Q: A tryptophan sits near one end of a long helical site on the RiboL-PSP-HEPN domain-containing protein from Nitrospira. What suits that surface?

The target is: MKNGDPIRWFSMHQFLCEHYQHLSDKLEEYLISEINQFSNTINSLGQRSAREDLNSWALATLYPNTVRYSMFITLYKQFEYALTEACHELEKDHPNSEKLSDLKDKGIRRAHTYLHKVVGIEEPFEPASWQKIKDLNTLRNKIIHNDAIIKTNEKDHINIVKRINVWAPVIIKETRIVLCNNFIKHASQFLYKQTSYVAENLRTAGWE

The starting minibinder is: MFVELFEEFIEEFSKAVQKIYDDDDDDTSDEELKKLIKDAFDTLLDKLIAKLKKALSKLFKELEDELDDEDDDEEDE

Modelled complex:
Amino acid sequence: MKNGDPIRWFSMHQFLCEHYQHLSDKLEEYLISEINQFSNTINSLGQRSAREDLNSWALATLYPNTVRYSMFITLYKQFEYALTEACHELEKDHPNSEKLSDLKDKGIRRAHTYLHKVVGIEEPFEPASWQKIKDLNTLRNKIIHNDAIIKTNEKDHINIVKRINVWAPVIIKETRIVLCNNFIKHASQFLYKQTSYVAENLRTAGWE
Amino acid sequence: MFVELFEEFIEEFSKAVQKIYDDDDDDTSDEELKKLIKDAFDTLLDKLIAKLKKALSKLFKELEDELDDEDDDEEDE
């Protein structure tokens, strides 16, 4: 009876979330192994050059953060893409309603508005989850556009990081966002659950 | 730069999984399908790690060149 195939896009994202958790585990193992090997070599030599200090800093601090930033950015982008493409499929069943592109918002807010107002899903995501989704979007934007820096006078952004930290480990260290070891795993699990929840709402409404 | 590497990994893995299912002749057991998917994942993960190591080595080289430039006074060759 329905013309669109929106649930396919959520299934693809769920699949990627599962494997993204495994990817995260393997990359963390790799980084730890490299740090340990470097530390063992330095300790056995009993001296440190500027090059060795830079390598230690890069391996222990800079590159784990940069790798985790990249993982988070692509994880959230894939979630946003899945929702957007699912909304495009839902347009096939709502030809007389506003299109996704006609809505004022952008990205995840626009997809949420479409699901709620056009498709008629009262609660597209799990209870109390919409704020978490928005908080992750804000975090992503700071990483992309502000070099992951939150200034001390940006109280709203500091509070967002504190709010995220309740369920996915992230801190601010000397104005820089630090995604902690298990952040990607928690974020992936959370987004997996949200795509499952949206998909079930759509199945109940008659989409396959 | 690292974002593109992860996007490439995701795209290639998705394509590999699709091909495994497209090639499934109903004679392939669930365990065999899981192994094929795991092998594809491991192969692409090794490729991603190699690319990350290459990108990191380039960054280290650039930093080393900056340190050598600061030490050039010592090497008036």
């Amino acid at each position: 009876m329905k013309n669109g195939d929106p649930i396919r896009w959520f299934s693809m994202h769920q699949f990627l979330c599962e494997h993204y958790q495994h990817l995260s585990d393997k990359l963390e193992e790799y980084l730890i192994s490299e740090i340990n090997q470097f530390s063992n070599t330095i300790n056995s030599l009993g001296q440190r050059s500027a090059r060795e200090d830079l390598n230690s800093w890069a391996l222990a601090t800079l590159y784990p953060n940069t790798v985790r930033y990249s993982m988070f950015i692509t994880l959230y982008k894939q979630f946003e893409y899945a929702l957007t493409e699912a909304c495009h499929e839902l347009e096939k069943d709502h030809p007389n309603s506003e299109k996704l592109s006609d809505l004022k918002d952008k990205g995840i807010r626009r997809a949420h508005t479409y699901l709620h107002k056009v498709v008629g899903i009262e609660e597209p995501f799990e209870p109390a989850s919409w704020q978490k989704i928005k908080d992750l979007n804000t975090l992503r934007n700071k990483i992309i556009h502000n070099d992951a820096i939150i200034k001390t006078n940006e109280k709203d952004h500091i509070n967002i990081v504190k709010r995220i930290n309740v369920w996915a480990p992230v801190i601010i260290k000397e104005t820089r966002i630090v995604l902690c070891n298990n952040f990607i795993k928690h974020a992936s699990q959370f987004l997996y659950k949200q795509t499952s929840y949206v998909a079930e709402n759509l199945r109940t409404a008659g989409w396959e | 730069m690292f974002v593109e590497l992860f996007e490439e990994f995701i795209e290639e893995f998705s394509k590999a999984v699709q091909k495994i299912y497209d090639d499934d002749d109903d004679d392939t057991s669930d365990e065999e399908l899981k192994k094929l998917i795991k092998d594809a994942f491991d192969t692409l993960l090794d490729k991603l790690i190699a690319k990350l190591k290459k990108a990191l080595s380039k960054l280290f080289k650039e930093l080393e060149d900056e340190l050598d430039d600061e030490d050039d006074d010592e090497e008036d060759e």

A: The binder lays two helices along the site, mostly through hydrophobic side chains. Structures and binding changes alike are computed, not measured, reflecting how a model judges each variant's interface. Each trial modifies the reference, meaning the best design so far, and is compared with it.

Q: What does Phe41 to Tyr do, in the binder's second helix?

A: Predicted binding is unchanged, so Phe41 stays. Phenylalanine rests against target His19. Tyrosine, the same ring with a hydroxyl, keeps that contact and also reaches target Phe15, without evident benefit.

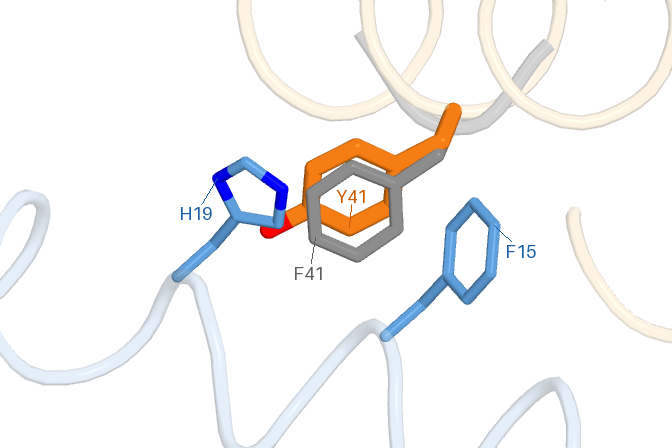
Phe41 to Tyr beside target Phe15 and His19, with the old side chain gray, the new one orange and target residues blue. Each close-up shows one of several predicted models, with close polar atoms joined by dashes; the description keeps to bonds found in a majority of the models.

Q: And Phe60 to Val, Leu63 to Phe and Asp68 to Asn, farther along that helix?

A: Computed binding holds level, and none is kept. The small valine loses target Leu59 and only grazes Tyr63. Meanwhile, binder Phe63 adds target Asn55 to the existing Leu54 contact, and Asn68 hydrogen-bonds to target Arg51, which aspartate hardly reaches. Gains and losses may cancel.

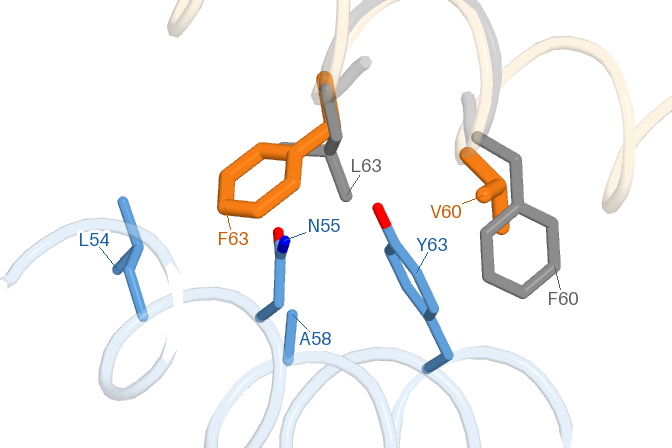
Leu63 to Phe and Phe60 to Val, with target Leu54, Asn55, Ala58 and Tyr63.

Q: What about Ile10 to Asn, in the first helix?

A: No change in affinity is expected, and Ile10 remains. Isoleucine touches target Leu16 and Gln78, while the polar asparagine retains only Leu16, suggesting that the Gln78 contact is dispensable here.

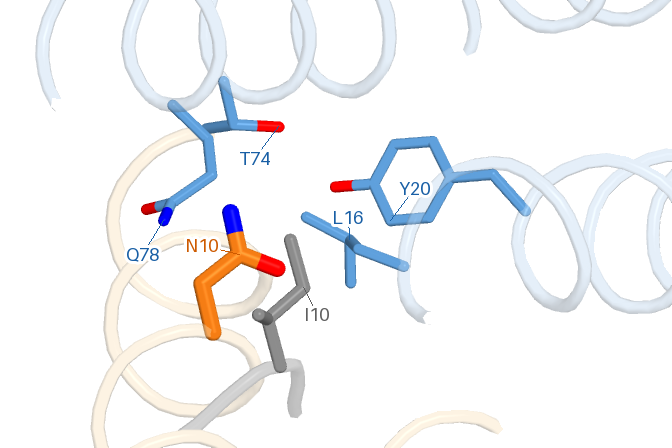
Ile10 to Asn among target Leu16, Tyr20, Thr74 and Gln78.

Q: Suppose Val3 to Met and Glu7 to Asp in the first helix come with Ile49 to Leu in the second?

A: Predicted binding stays about the same, and the reference stands. Met3 keeps valine's contacts with target Ser70 and Ile73, adding Thr74 and a backbone hydrogen bond to Ser70. The shorter Asp7 preserves the salt bridge to target Lys77, and Leu49 meets target Leu23 and Lys26 where isoleucine has no steady partner. Extra contacts alone need not improve a design.

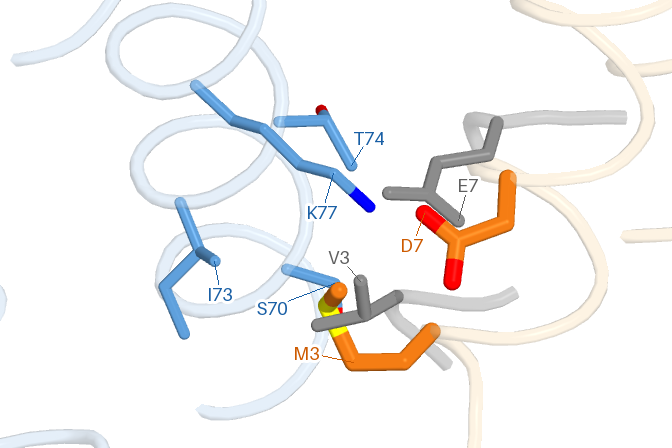
Val3 to Met and Glu7 to Asp, with target Ser70, Ile73, Thr74 and Lys77.

Q: How does Val17 to Ala fare, in the first helix?

A: It leaves computed binding where it is and is not carried forward. Valine has no lasting contact with the target. Alanine touches target Met12, but a methyl group probably buries little surface.

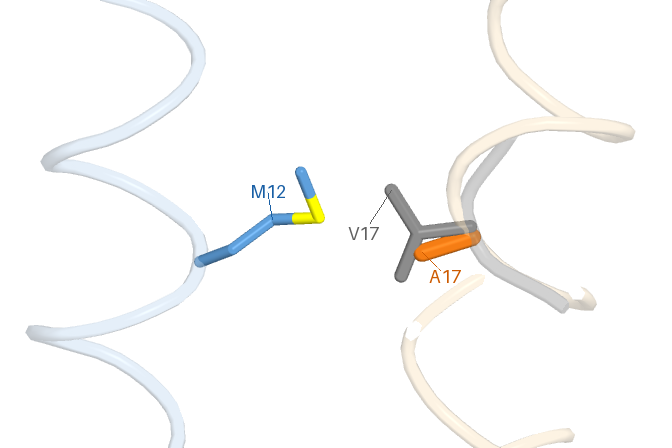
Val17 to Ala next to target Met12.

Q: And Val17 to Asp?

A: Predicted binding is again unchanged, so valine stays. Aspartate touches target Met12 and forms a salt bridge with Arg8. Elsewhere the interface shifts: binder Gln18 gains a hydrogen bond to that arginine, for example, while binder Val3 loses target Ile73. The rearrangement may offset the new charge pair.

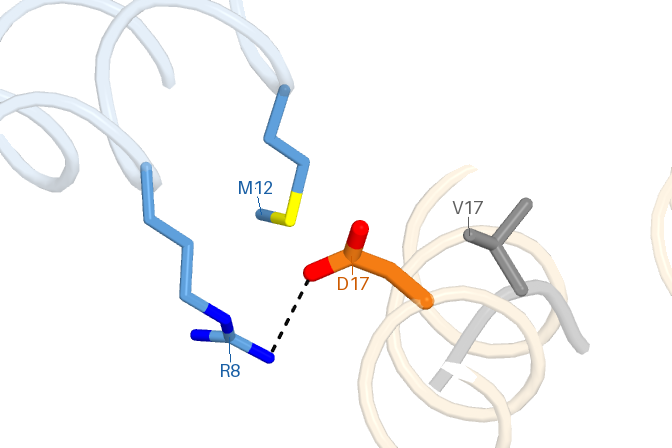
Val17 to Asp with target Arg8 and Met12.

Q: What happens with Glu7 to Leu?

A: Computed binding goes neither up nor down, and Glu7 is retained. The salt bridge to target Lys77 gives way to nonpolar contact with Lys77 and Thr74. Since glutamate, aspartate and leucine all seem tolerated, the charge appears optional.

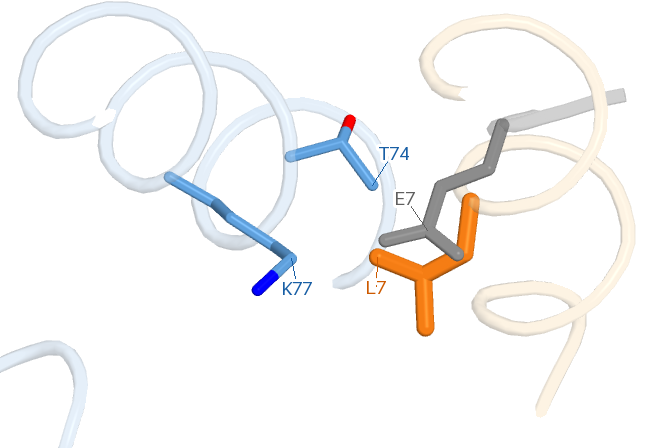
Glu7 to Leu beside target Thr74 and Lys77.

Q: What of Phe6 to Tyr in the first helix, with Leu56 to Ile and Leu67 to Asn in the second?

A: Predicted binding is reduced, and the set is dropped. In the reference, Phe6 nestles among target Leu23, Leu27, Ser70, Met71 and Thr74. Binder Leu56 leans on target Tyr63, and Leu67 skims target Arg51 and Leu54. The variant cannot be placed reliably on the target, so its contacts are unknown. A hydroxyl might be unwelcome in the largely hydrophobic pocket around Phe6, but any of the substitutions could be responsible.

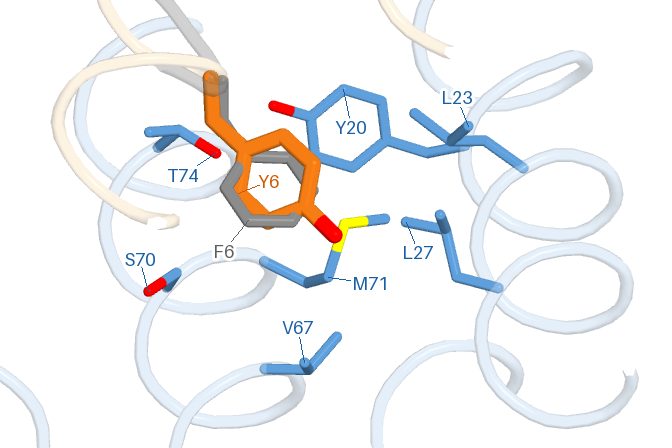
Phe6 to Tyr, with target residues including Leu23, Leu27, Ser70, Met71 and Thr74.

Q: Back in the first helix, what does Val17 to Met do?

A: It is expected to leave affinity much the same and is not adopted. Unlike valine, the long, flexible methionine settles against target Met12, and far away binder Glu66 picks up a backbone hydrogen bond to target Arg51. Alanine, aspartate and methionine all reach Met12 from here, so that contact by itself seems to count for little.

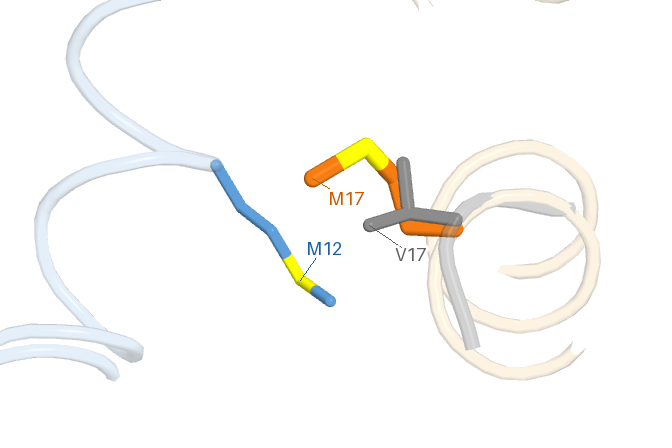
Val17 to Met alongside target Met12.

Q: How about Ser14 to Gln and Gln18 to Phe in the first helix, with Glu64 to Leu in the second?

A: Computed binding goes up sharply, and this becomes the reference. Neither Ser14 nor Gln18 has a steady partner. In their place, Gln14 lies against target Trp9 and Met12, and Phe18 against target Arg8, Trp9 and Met12. Nearby, binder Phe13 gains target Leu16, and binder Tyr21 gains target Ser11 and Phe15. Leu64 makes no stable contact, where glutamate brushes target Arg51.

The larger side chains plausibly help by covering the tryptophan and methionine, both good partners for an aromatic ring, though none of these substitutions is tested alone.

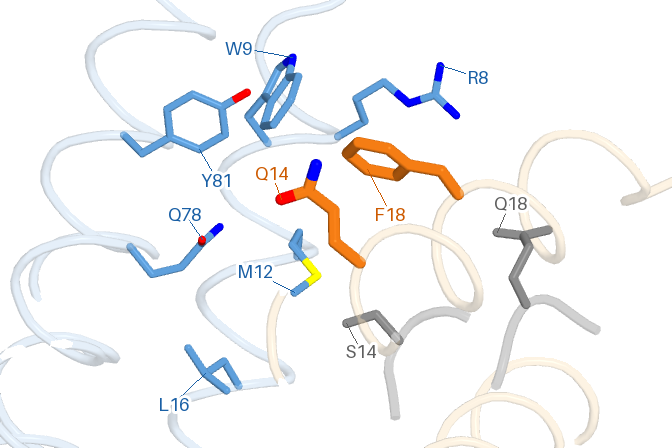
Ser14 to Gln and Gln18 to Phe, with target residues including Arg8, Trp9, Met12 and Leu16.

Q: What comes of Phe13 to Gln in the first helix, with Leu45 to Phe and Leu63 to Asp in the second?

A: The combination is expected to reduce affinity and is discarded. Phe13 sits against target Met12, Phe15 and Leu16. Glutamine keeps Met12 and hydrogen-bonds to target His19, but lets go of the other two. Phe45 adds target His22 to leucine's contacts with Leu23 and Lys26, while binder Asp63 trades leucine's contact with target Asn55 for a hydrogen bond to target Tyr63. Contacts also shift around binder Val3 and Phe6. Taking a ring off a hydrophobic patch is a plausible cost, although its effect cannot be separated from the others.

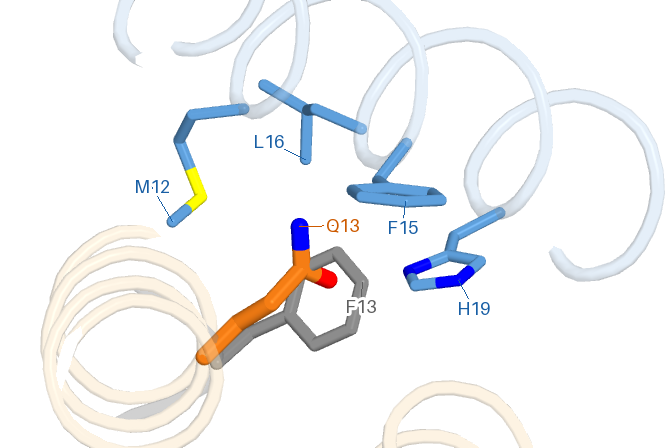
Phe13 to Gln among target Met12, Phe15, Leu16 and His19.

Q: And Phe6 to Tyr with Ile10 to Glu, plus Leu48 to Met in the second helix?

A: Computed binding goes down steeply, so none is kept. Tyr6 has the same neighbors as phenylalanine. Glu10 holds target Leu16 and hydrogen-bonds to Tyr20, but loses isoleucine's contacts with Thr74 and Gln78. Binder Met48 touches target Leu27 instead of Leu23, and binder Val3 loses a backbone hydrogen bond to target Ser70.

These modest shifts hardly explain so large a drop. Burying a hydroxyl and a charge beside leucines may be costly, since both must shed water. Both trials containing Tyr6 lower predicted binding, which casts suspicion on it without isolating it.

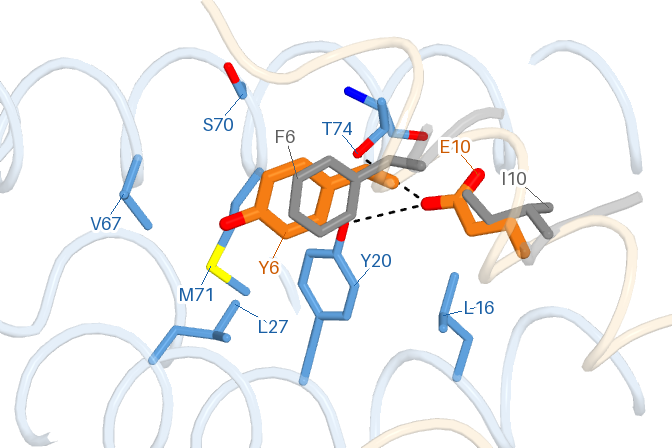
Phe6 to Tyr and Ile10 to Glu, with target residues including Leu16, Tyr20, Leu27, Met71 and Thr74.

Q: What about Phe2 to Val, in the loop before the first helix?

A: Predicted binding is unchanged, and Phe2 stays. The ring covers target Thr66 and Val67, whereas valine keeps Thr66 and makes a backbone hydrogen bond to Ser70. A few contacts appear elsewhere, such as binder Phe6 with target Tyr20. A large side chain seems unnecessary here.

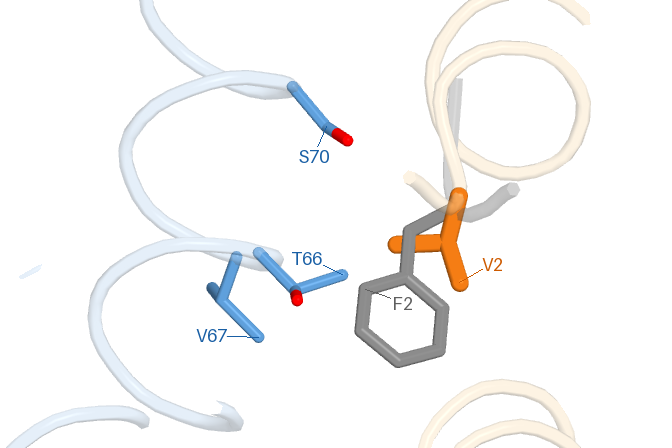
Phe2 to Val near target Thr66, Val67 and Ser70.

Q: What does Phe41 to Tyr do in the present reference?

A: Predicted binding is improved, making this the new reference. Phenylalanine touches only target His19. Tyrosine lies against His19 and His22, hydrogen-bonding to His22 and to the backbone of His19 and Leu23. Binder Phe13 also gains target His19, while binder Lys38 loses it.

The same substitution is neutral in the starting design, where those hydrogen bonds are absent. Perhaps the substitutions adopted since then seat the binder so that the hydroxyl finds partners.

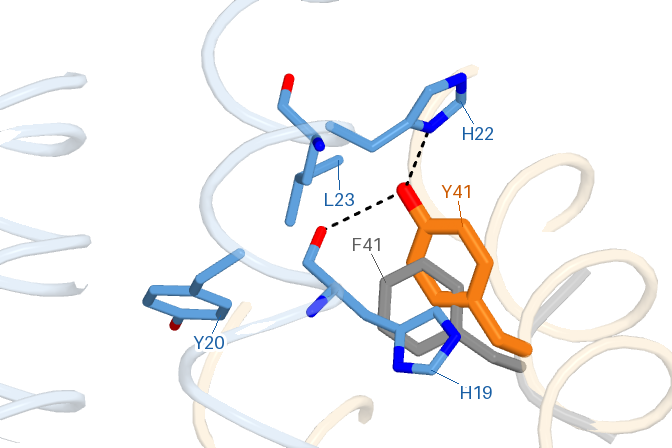
Phe41 to Tyr with target His19, Tyr20, His22 and Leu23.

Q: And Tyr21 to Met, in the first helix?

A: Computed binding stays level, and Tyr21 is retained. Tyrosine rests on target Ser11 and Phe15 and hydrogen-bonds to the serine, while methionine lies against target Arg8 instead. With other contacts both gained and lost, the tyrosine appears replaceable.

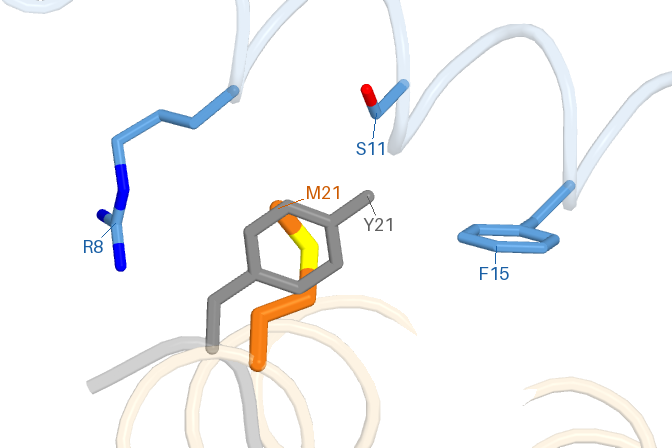
Tyr21 to Met with target Arg8, Ser11 and Phe15.

Q: Which design comes out best overall?

A: The one carrying Ser14 to Gln, Gln18 to Phe, Phe41 to Tyr and Glu64 to Leu. Its predicted binding is greatly improved over the start, and its interface is modelled with confidence.

Its sequence is: MFVELFEEFIEEFQKAVFKIYDDDDDDTSDEELKKLIKDAYDTLLDKLIAKLKKALSKLFKELLDELDDEDDDEEDE

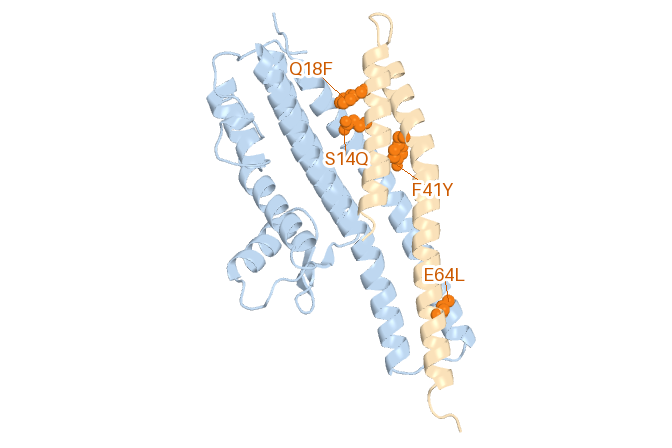
The final complex, with the target pale blue, the binder pale orange and the side chains that differ from the start as orange spheres.

Q: So what does this target want from a binder?

A: The predictions favor a long, mostly hydrophobic face that extends over target Trp9 and Met12. Binder Gln14 and the aromatic Phe18 cover that patch, although they share credit with Leu64, which touches target Phe38 in the final design. The clearest single gain is a tyrosine at position 41, apparently when it can hydrogen-bond around target His19 and His22.

They also favor keeping phenylalanine at position 6, in the pocket lined by target Leu23, Leu27 and Met71, and at position 13, over target Phe15 and Leu16. Binder positions 2, 7, 17 and 21 tolerate the alternatives tried. The changes to avoid are polar groups at positions 6 and 13 and a negative charge at 10, where neutral asparagine is tolerated, though each of those warnings rests on combined substitutions.